User: The target is an acyl carrier protein from Pseudoalteromonas, possibly one domain of a larger protein. The binder is an antibody Fv.

Target sequence: MSVDRGNLTMLFVDTLKINDADLNKSFSESGGNSVLAMKFILRAKKESGLEIPMEWLFNNKPISQLIDDIHDLSL

Starting Fv: VH: EVQLVESGGGLVQPGGSLRLSCAASGFRFDRFSMNWVRQAPGKGLEWVGFIGSERNGGTTEYSTSVKGRFTISRDNSKNTLYLQMNSLRAEDTAVYYCARVGLAFAFDFWGQGTLVTVSS VL: DIQMTQSPSSLSASVGDRVTITCRASSSVDFLHWYQQKPGKAPKLLIYDVSNLESGVPSRFSGSGSGTDYTLTISSLQPEDFATYYCQQFYDNTYTFGQGTKLEIK

Modelled complex:
């Protein structure tokens, strides 16, 4: 099951309710919290079958790096 | 399907050492934090420690009851989690489980456990 | 370290009963989870982060609570629910389990 980076960007934008994809900020810096992290992970699992680790959304990595990491899960 | 299978349990004398393994399959093992949990016969669950994924720094944390005696490691090329137990004591007698971290840092998948008996 | 105290330590109940198990933390925690364990088996995740049911868990199980006091409720006890139940907390990169509550058939 493959997931392109554009779809991952849209999932972050939809989950975080942000108007532009400021990919250099972390999930937390973009307003993310544990509730939004669980929603994101559950939606990714439902739509793409991906199992995203909870801890990835609570590190200090930019969303752009998270997109790369998650894309690597789909390979 | 996610599977976790522990091995390496057995009888060991106090002061001895033992290494446990947890073989993982059905998921990207290298991406997930992993835990050891133990349960003495007829007793409750006791958290032993965890190791993070390499992408998140590979950090370890231990319960105070085992810190300095036990070491958690992983070999991502073999999809295997390890628990090195040194200076074993009678109170370390337990079934040892490995578990995967899931949503909210809960343990969503567990192995079936391996028995360690520390007795003279 | 945060201590987790479950009440009761054991209870007897009949099929169809409503059962409530409590878990008290010695201080506030970040996450609280519930696990079920049957004799000779590994624990199984029931509820994560207070009130979210794990996939495949029947809707008769529910969780609630905040701060230091949490509950697990079984609304209508079934024969397969006789087991030991554990709460678990996560705070400051460490985990603690409660001592367990053994639920027996009356």
């Amino acid at each position: 099951m493959s997931v392109d980076r554009g779809n991952l960007t849209m999932l972050f934008v939809d989950t975080l309710k942000i108007n532009d994809a400021d990919l250099n900020k972390s999930f937390s810096e973009s307003g993310g919290n544990s509730v939004l992290a669980m929603k994101f992970i559950l939606r990714a699992k439902k739509e793409s079958g991906l199992e995203i680790p909870m801890e990835w959304l609570f590190n200090n990595k930019p969303i752009s790096q998270l997109i790369d990491d998650i894309h690597d899960l789909s390979l | 399907e996610v599977q976790l299978v522990e091995s390496g349990g057995g009888l060991v004398q106090p002061g001895g050492s033992l290494r446990l393994s947890c073989a993982a399959s059905g998921f990207r093992f290298d991406r997930f934090s992993m835990n050891w949990v133990r349960q003495a016969p007829g007793k409750g669950l006791e958290w032993v420690g965890f190791i993070g994924s390499e992408r998140n720094g590979g950090t370890t944390e231990y319960s105070t009851s085992v810190k300095g005696r036990f070491t958690i490691s992983r070999d991502n090329s073999k999809n295997t989690l390890y628990l090195q137990m040194n200076s074993l004591r009678a109170e370390d007698t337990a079934v040892y489980y490995c578990a995967r971290v899931g949503l909210a840092f809960a343990f969503d998948f567990w192995g079936q456990g391996t028995l360690v008996t520390v007795s003279s | 370290d945060i201590q987790m105290t479950q009440s009761p330590s054991s209870l007897s109940a009949s099929v169809g009963d409503r059962v409530t198990i409590t878990c008290r933390a010695s201080s506030s925690v970040d996450f609280l989870h519930w696990y079920q364990q049957k004799p000779g088996k590994a624990p199984k995740l029931l509820i994560y982060d207070v009130s979210n049911l794990e996939s495949g868990v029947p809707s008769r199980f529910s969780g609630s609570g905040s701060g230091t006091d949490y509950t697990l409720t079984i609304s209508s006890l079934q024969p397969e629910d006789f087991a030991t139940y554990y709460c678990q907390q996560f705070y400051d990169n460490t985990y603690t389990f409660g001592q367990g509550t053994k639920l027996e058939i009356k």

What is the site like?

Advisor: It spans target helices and loops, mixing hydrophobic residues such as Met38, Met54 and Trp56 with acidic Glu51, Glu55 and Asp69. Numbering runs sequentially along each chain, not by an antibody scheme. All structures and binding effects here are computational predictions, with no experimental measurements behind them.

User: Each design is compared with the parent sequence, the best one so far. What does heavy-chain Ala104Gly do?

Advisor: It is predicted to be beneficial and becomes the parent sequence. In CDR-H3, both alanine and glycine only graze target Met38 and Met54, so contacts do not explain the gain. Losing the methyl may let the loop settle more comfortably.

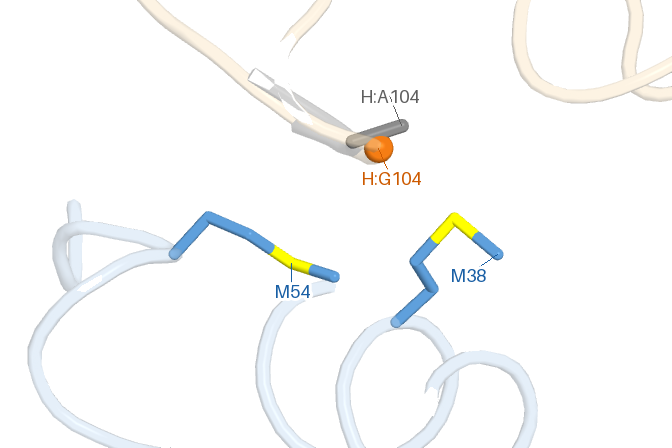
Heavy-chain Ala104Gly near target Met38 and Met54, with the old side chain gray, the new one orange and target residues blue. These views use one predicted model apiece and draw its polar contacts as dashes; the text goes by what most predictions agree on, which may be fewer bonds.

User: And heavy-chain Leu103Phe, next door?

Advisor: Predicted affinity is far lower, so leucine stays. It nestles against target Met38, Ile41 and Leu42, whereas the phenylalanine design has no reliable modelled placement. A rigid ring may be too bulky for this hydrophobic patch.

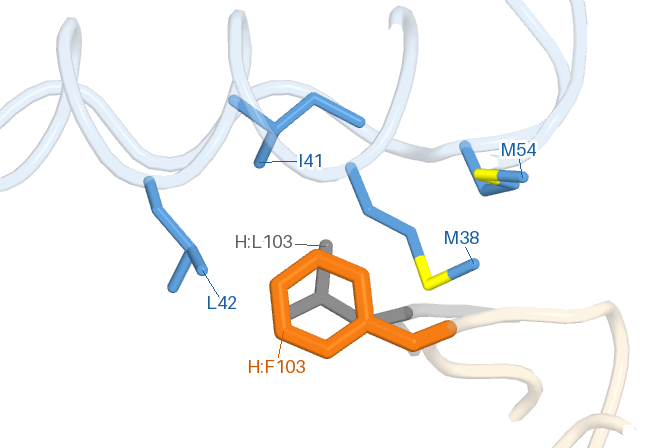
Heavy-chain Leu103Phe with target Met38, Ile41, Leu42 and Met54.

User: What about heavy-chain Arg55Pro in CDR-H2?

Advisor: This is predicted to weaken binding and is dropped. Arginine lies against target Trp56 and forms a salt bridge with Asp69, although it sits near the similarly charged Lys61. Proline keeps only the Trp56 contact, suggesting that reaching Asp69 matters.

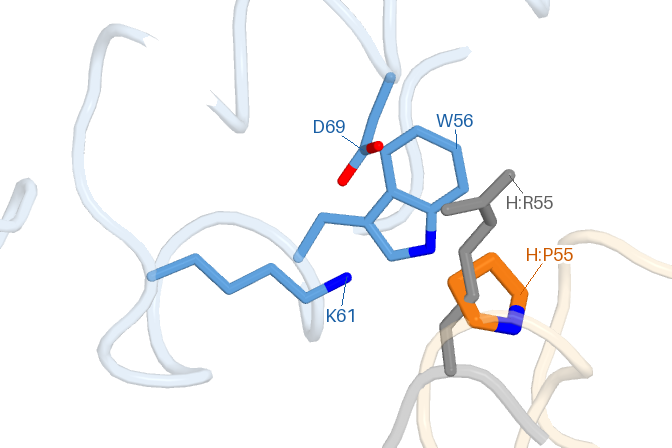
Heavy-chain Arg55Pro with target Trp56, Lys61 and Asp69.

User: How does heavy-chain Phe32Trp fare?

Advisor: It is predicted to be advantageous and joins the parent sequence. Phenylalanine in CDR-H1 rests on target Glu51 and Pro53. Tryptophan keeps both and adds Ile52, so its broader ring probably covers this target loop better.

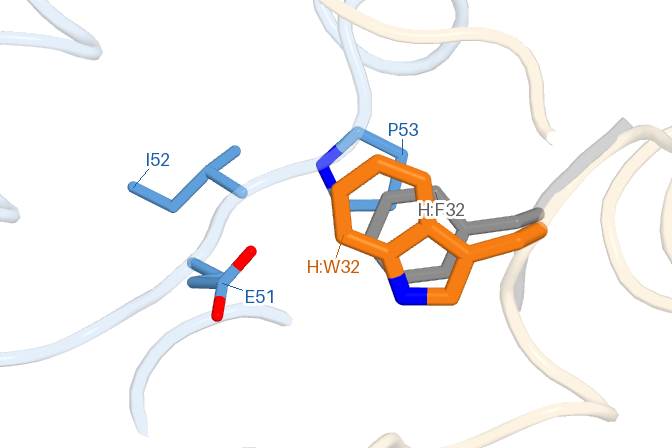
Heavy-chain Phe32Trp with target Glu51, Ile52 and Pro53.

User: What happens with heavy-chain Leu103Trp and Gly104Trp together?

Advisor: The pair is predicted to be severely damaging and is discarded. In the parent sequence, leucine meets target Met38, Ile41 and Leu42, while glycine skims Met38 and Met54. With two tryptophans, no dependable pose emerges. Crowding is plausible, but neither substitution can be blamed individually.

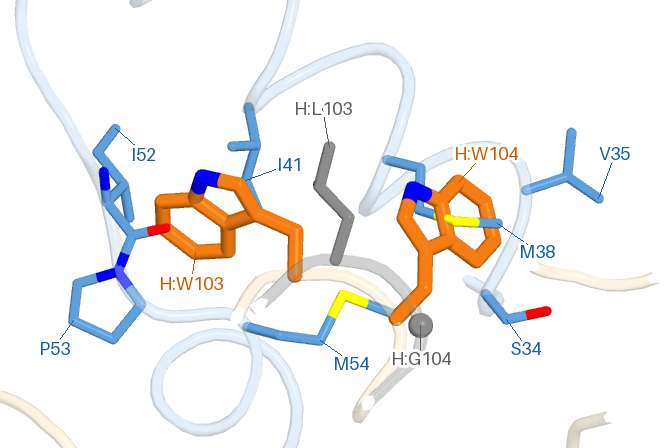
Heavy-chain Leu103Trp and Gly104Trp laid onto the earlier design's pose, near target Met38, Ile41 and Met54.

User: And heavy-chain Arg31Lys with Ser33Arg?

Advisor: This design is predicted to strengthen binding, and both CDR-H1 substitutions are kept. Lysine preserves arginine's packing against target Trp56 and Leu73, and its backbone hydrogen-bonds to Trp56. At heavy-chain position 33, serine's hydrogen bond to target Glu55 gives way to a salt bridge plus packing. Heavy-chain Ser53 and Arg55 also gain hydrogen bonds, to target Glu55 and Trp56 respectively. Fuller contact around Glu55 may help, but the credit belongs to the pair.

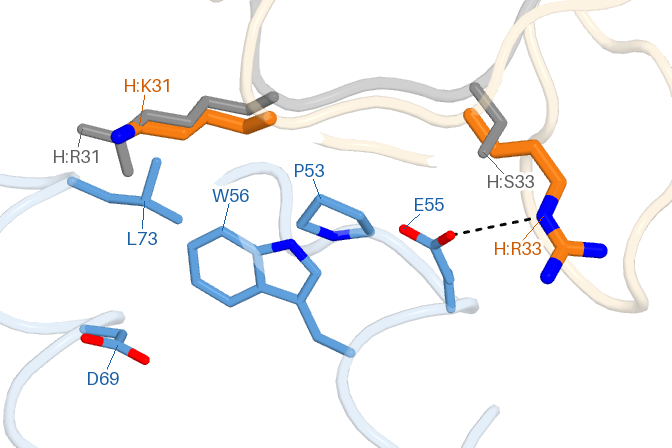
Heavy-chain Arg31Lys and Ser33Arg with target Glu55, Trp56 and Leu73.

User: What if that lysine changes again, as heavy-chain Lys31Val?

Advisor: The change is predicted to be neutral, so lysine remains. Valine still touches target Trp56 and Leu73 and adds Pro53, but the backbone hydrogen bond to Trp56 disappears and neighboring contacts shift. Packing seems to matter more than charge here.

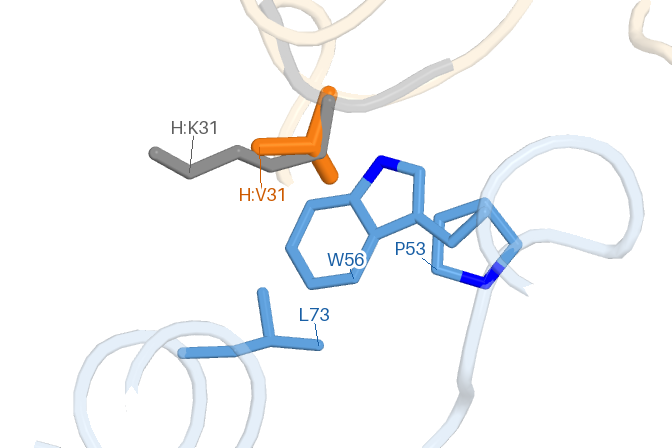
Heavy-chain Lys31Val with target Pro53, Trp56 and Leu73.

User: How about heavy-chain Arg55Ala with Phe105Trp?

Advisor: Together they are predicted to be deleterious, and neither is retained. Alanine gives up all of arginine's contacts with target Trp56, Lys61 and Asp69. Tryptophan in CDR-H3 keeps phenylalanine's packing on target Met54, Glu55 and Phe58 and adds a hydrogen bond to Ser34. The lost arginine contacts are a likely cause, though the two effects are not separated.

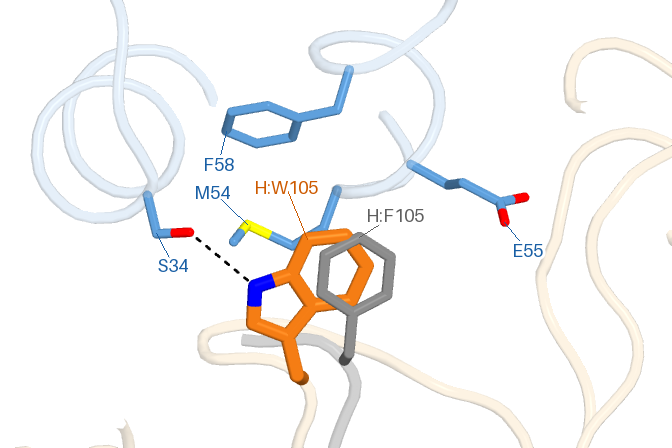
Heavy-chain Phe105Trp with target Ser34, Met54, Glu55 and Phe58.

User: What does heavy-chain Phe105Tyr do alone?

Advisor: It is predicted to weaken binding greatly, so phenylalanine stays. The ring leaves target Met54, Glu55 and Phe58 for Ser34 and Met38, hydrogen-bonding to the Ser34 backbone. Several CDR-H1 and CDR-H2 contacts vanish too. The hydroxyl may fit poorly in the original spot, displacing the binder.

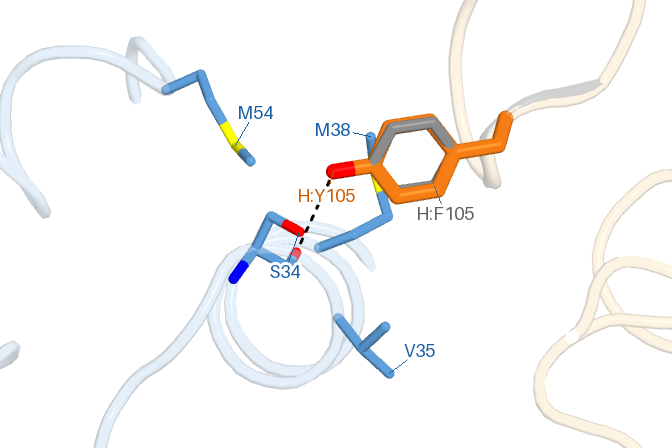
Heavy-chain Phe105Tyr, with the old binder laid onto the new pose, near target Ser34, Met38 and Met54.

User: And heavy-chain Gly104Thr?

Advisor: Predicted affinity falls sharply, and glycine is retained. Threonine presses against target Met38 and Met54, which glycine only brushes. Light-chain Asn52 gains contact with Met38, but light-chain Asp49 loses it, and light-chain Phe31 loses Met54. The branched side chain probably wedges the surfaces apart, consistent with glycine outperforming alanine.

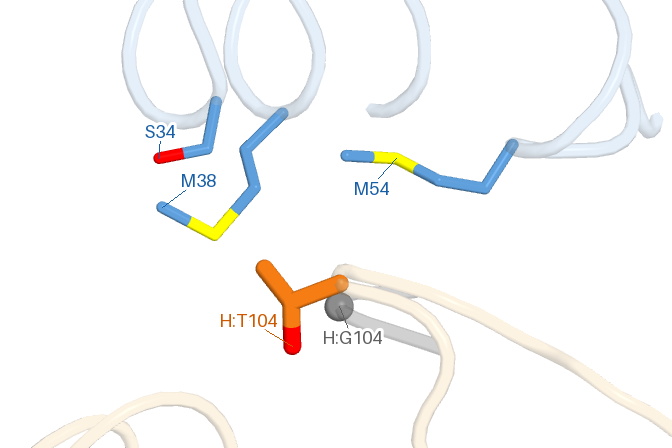
Heavy-chain Gly104Thr with target Ser34, Met38 and Met54.

User: What about heavy-chain Arg55Tyr with light-chain Phe31Leu?

Advisor: Predicted affinity is higher, and both enter the parent sequence. Tyrosine lies against target Trp56, Lys61, Leu66 and Asp69, replacing arginine's salt bridge to Asp69 with a hydrogen bond. The Leu66 contact is new, and a positive charge no longer sits beside Lys61. In CDR-L1, leucine keeps phenylalanine's contact with target Ser34 but loses Met54. Tyrosine offers the more obvious explanation, although its contribution is not isolated.

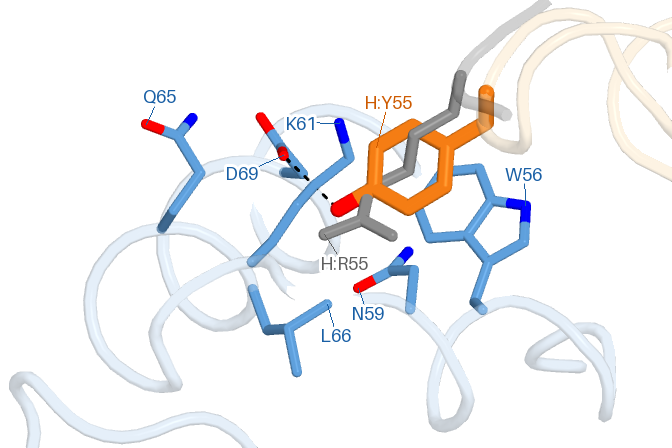
Heavy-chain Arg55Tyr with target Trp56, Lys61, Leu66 and Asp69.

User: How does heavy-chain Arg33Met compare?

Advisor: It is predicted to be tolerated, without a gain, so arginine stays. Methionine loses the salt bridge to target Glu55 but still lies against that residue. A long side chain may therefore matter more than the charge pair.

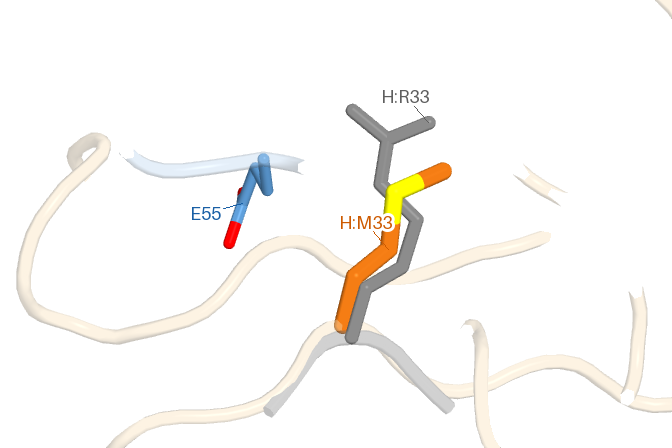
Heavy-chain Arg33Met with target Glu55.

User: And heavy-chain Arg28Lys?

Advisor: Predicted affinity is essentially unchanged, and the parent sequence stands. Both residues hydrogen-bond from CDR-H1 to the backbone of target Leu73, so either long, basic side chain appears to serve.

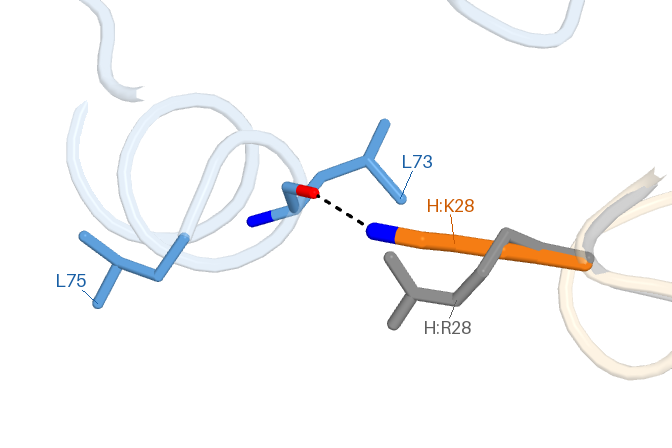
Heavy-chain Arg28Lys with target Leu73 and Leu75.

User: What does heavy-chain Asn56Ser do?

Advisor: This substitution is predicted to be neutral and is not adopted. Asparagine in CDR-H2 hydrogen-bonds to target Asn59 and the Glu55 backbone. Serine loses the Asn59 link but still touches and hydrogen-bonds to Glu55, which apparently suffices.

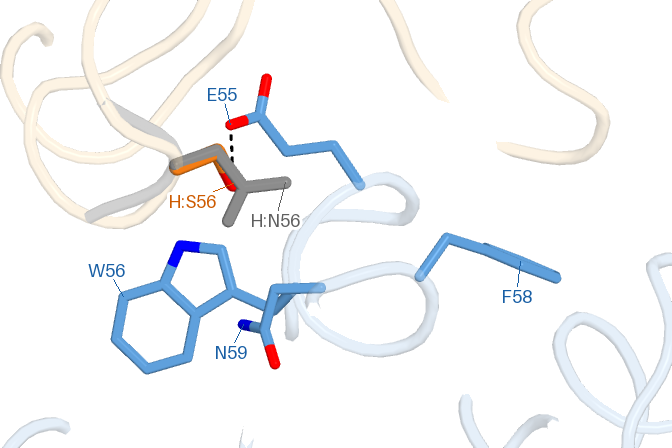
Heavy-chain Asn56Ser with target Glu55 and Asn59.

User: What about heavy-chain Gly104Arg with light-chain Leu31Val?

Advisor: The combination is predicted to be strongly deleterious and is set aside. Glycine sits lightly by target Met38 and Met54, and leucine touches target Ser34, but the new design cannot be placed reliably. A large charged residue beside the methionines is the likelier problem, though valine may contribute.

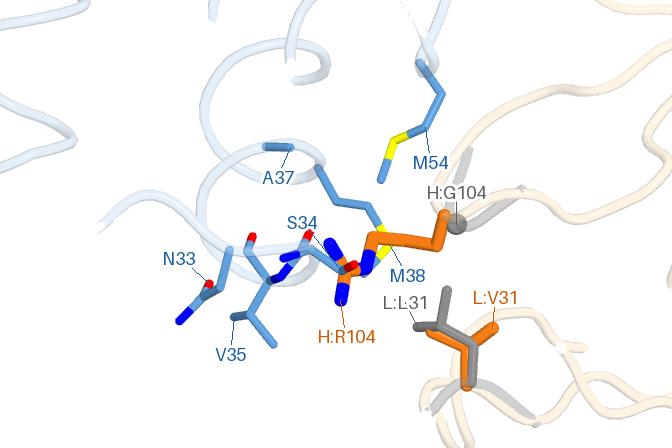
Heavy-chain Gly104Arg and light-chain Leu31Val laid onto the earlier design's pose, near target Ser34, Met38 and Met54.

User: Which design is best overall?

Advisor: It carries heavy-chain Arg31Lys, Phe32Trp, Ser33Arg, Arg55Tyr and Ala104Gly, plus light-chain Phe31Leu. Its predicted affinity is far higher than the starting design's, and its interface is modelled with confidence.

Its sequence is: VH: EVQLVESGGGLVQPGGSLRLSCAASGFRFDKWRMNWVRQAPGKGLEWVGFIGSEYNGGTTEYSTSVKGRFTISRDNSKNTLYLQMNSLRAEDTAVYYCARVGLGFAFDFWGQGTLVTVSS VL: DIQMTQSPSSLSASVGDRVTITCRASSSVDLLHWYQQKPGKAPKLLIYDVSNLESGVPSRFSGSGSGTDYTLTISSLQPEDFATYYCQQFYDNTYTFGQGTKLEIK

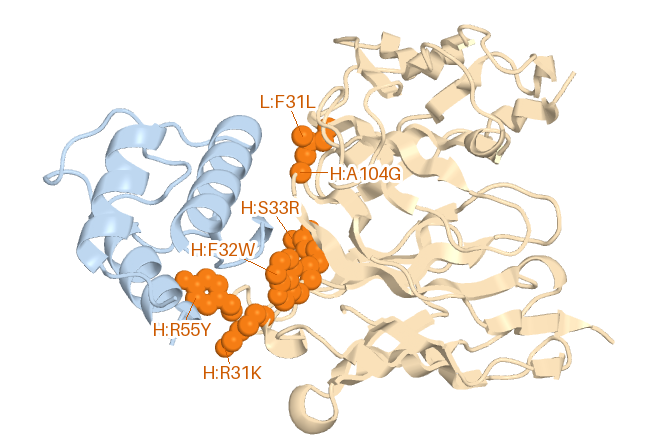
The whole final complex, with the target pale blue, the binder pale orange and side chains that differ from the start as orange spheres.

User: So what does this target want from a binder?

Advisor: The predictions favor a closely fitted CDR-H3: heavy-chain Leu103 against target Met38, Ile41 and Leu42, glycine at 104, and Phe105 against target Met54, Glu55 and Phe58. Light-chain Tyr48 and Asp49 also meet target Met38, while light-chain Leu31 touches target Ser34.

Around that core, they favor a broad ring at heavy-chain position 32, over target Glu51 and Pro53, and a residue at 55 that covers target Trp56 and bonds to Asp69, as tyrosine does. Heavy-chain Arg100 pairs with target Glu51 but is never varied. Heavy-chain positions 28, 31, 33 and 56 look more forgiving, with replacements that preserve their main contacts.

In the heavy chain, the predictions argue against aromatic bulk at 103, anything larger than glycine at 104, tyrosine at 105, and a side chain at 55 too short to reach target Asp69.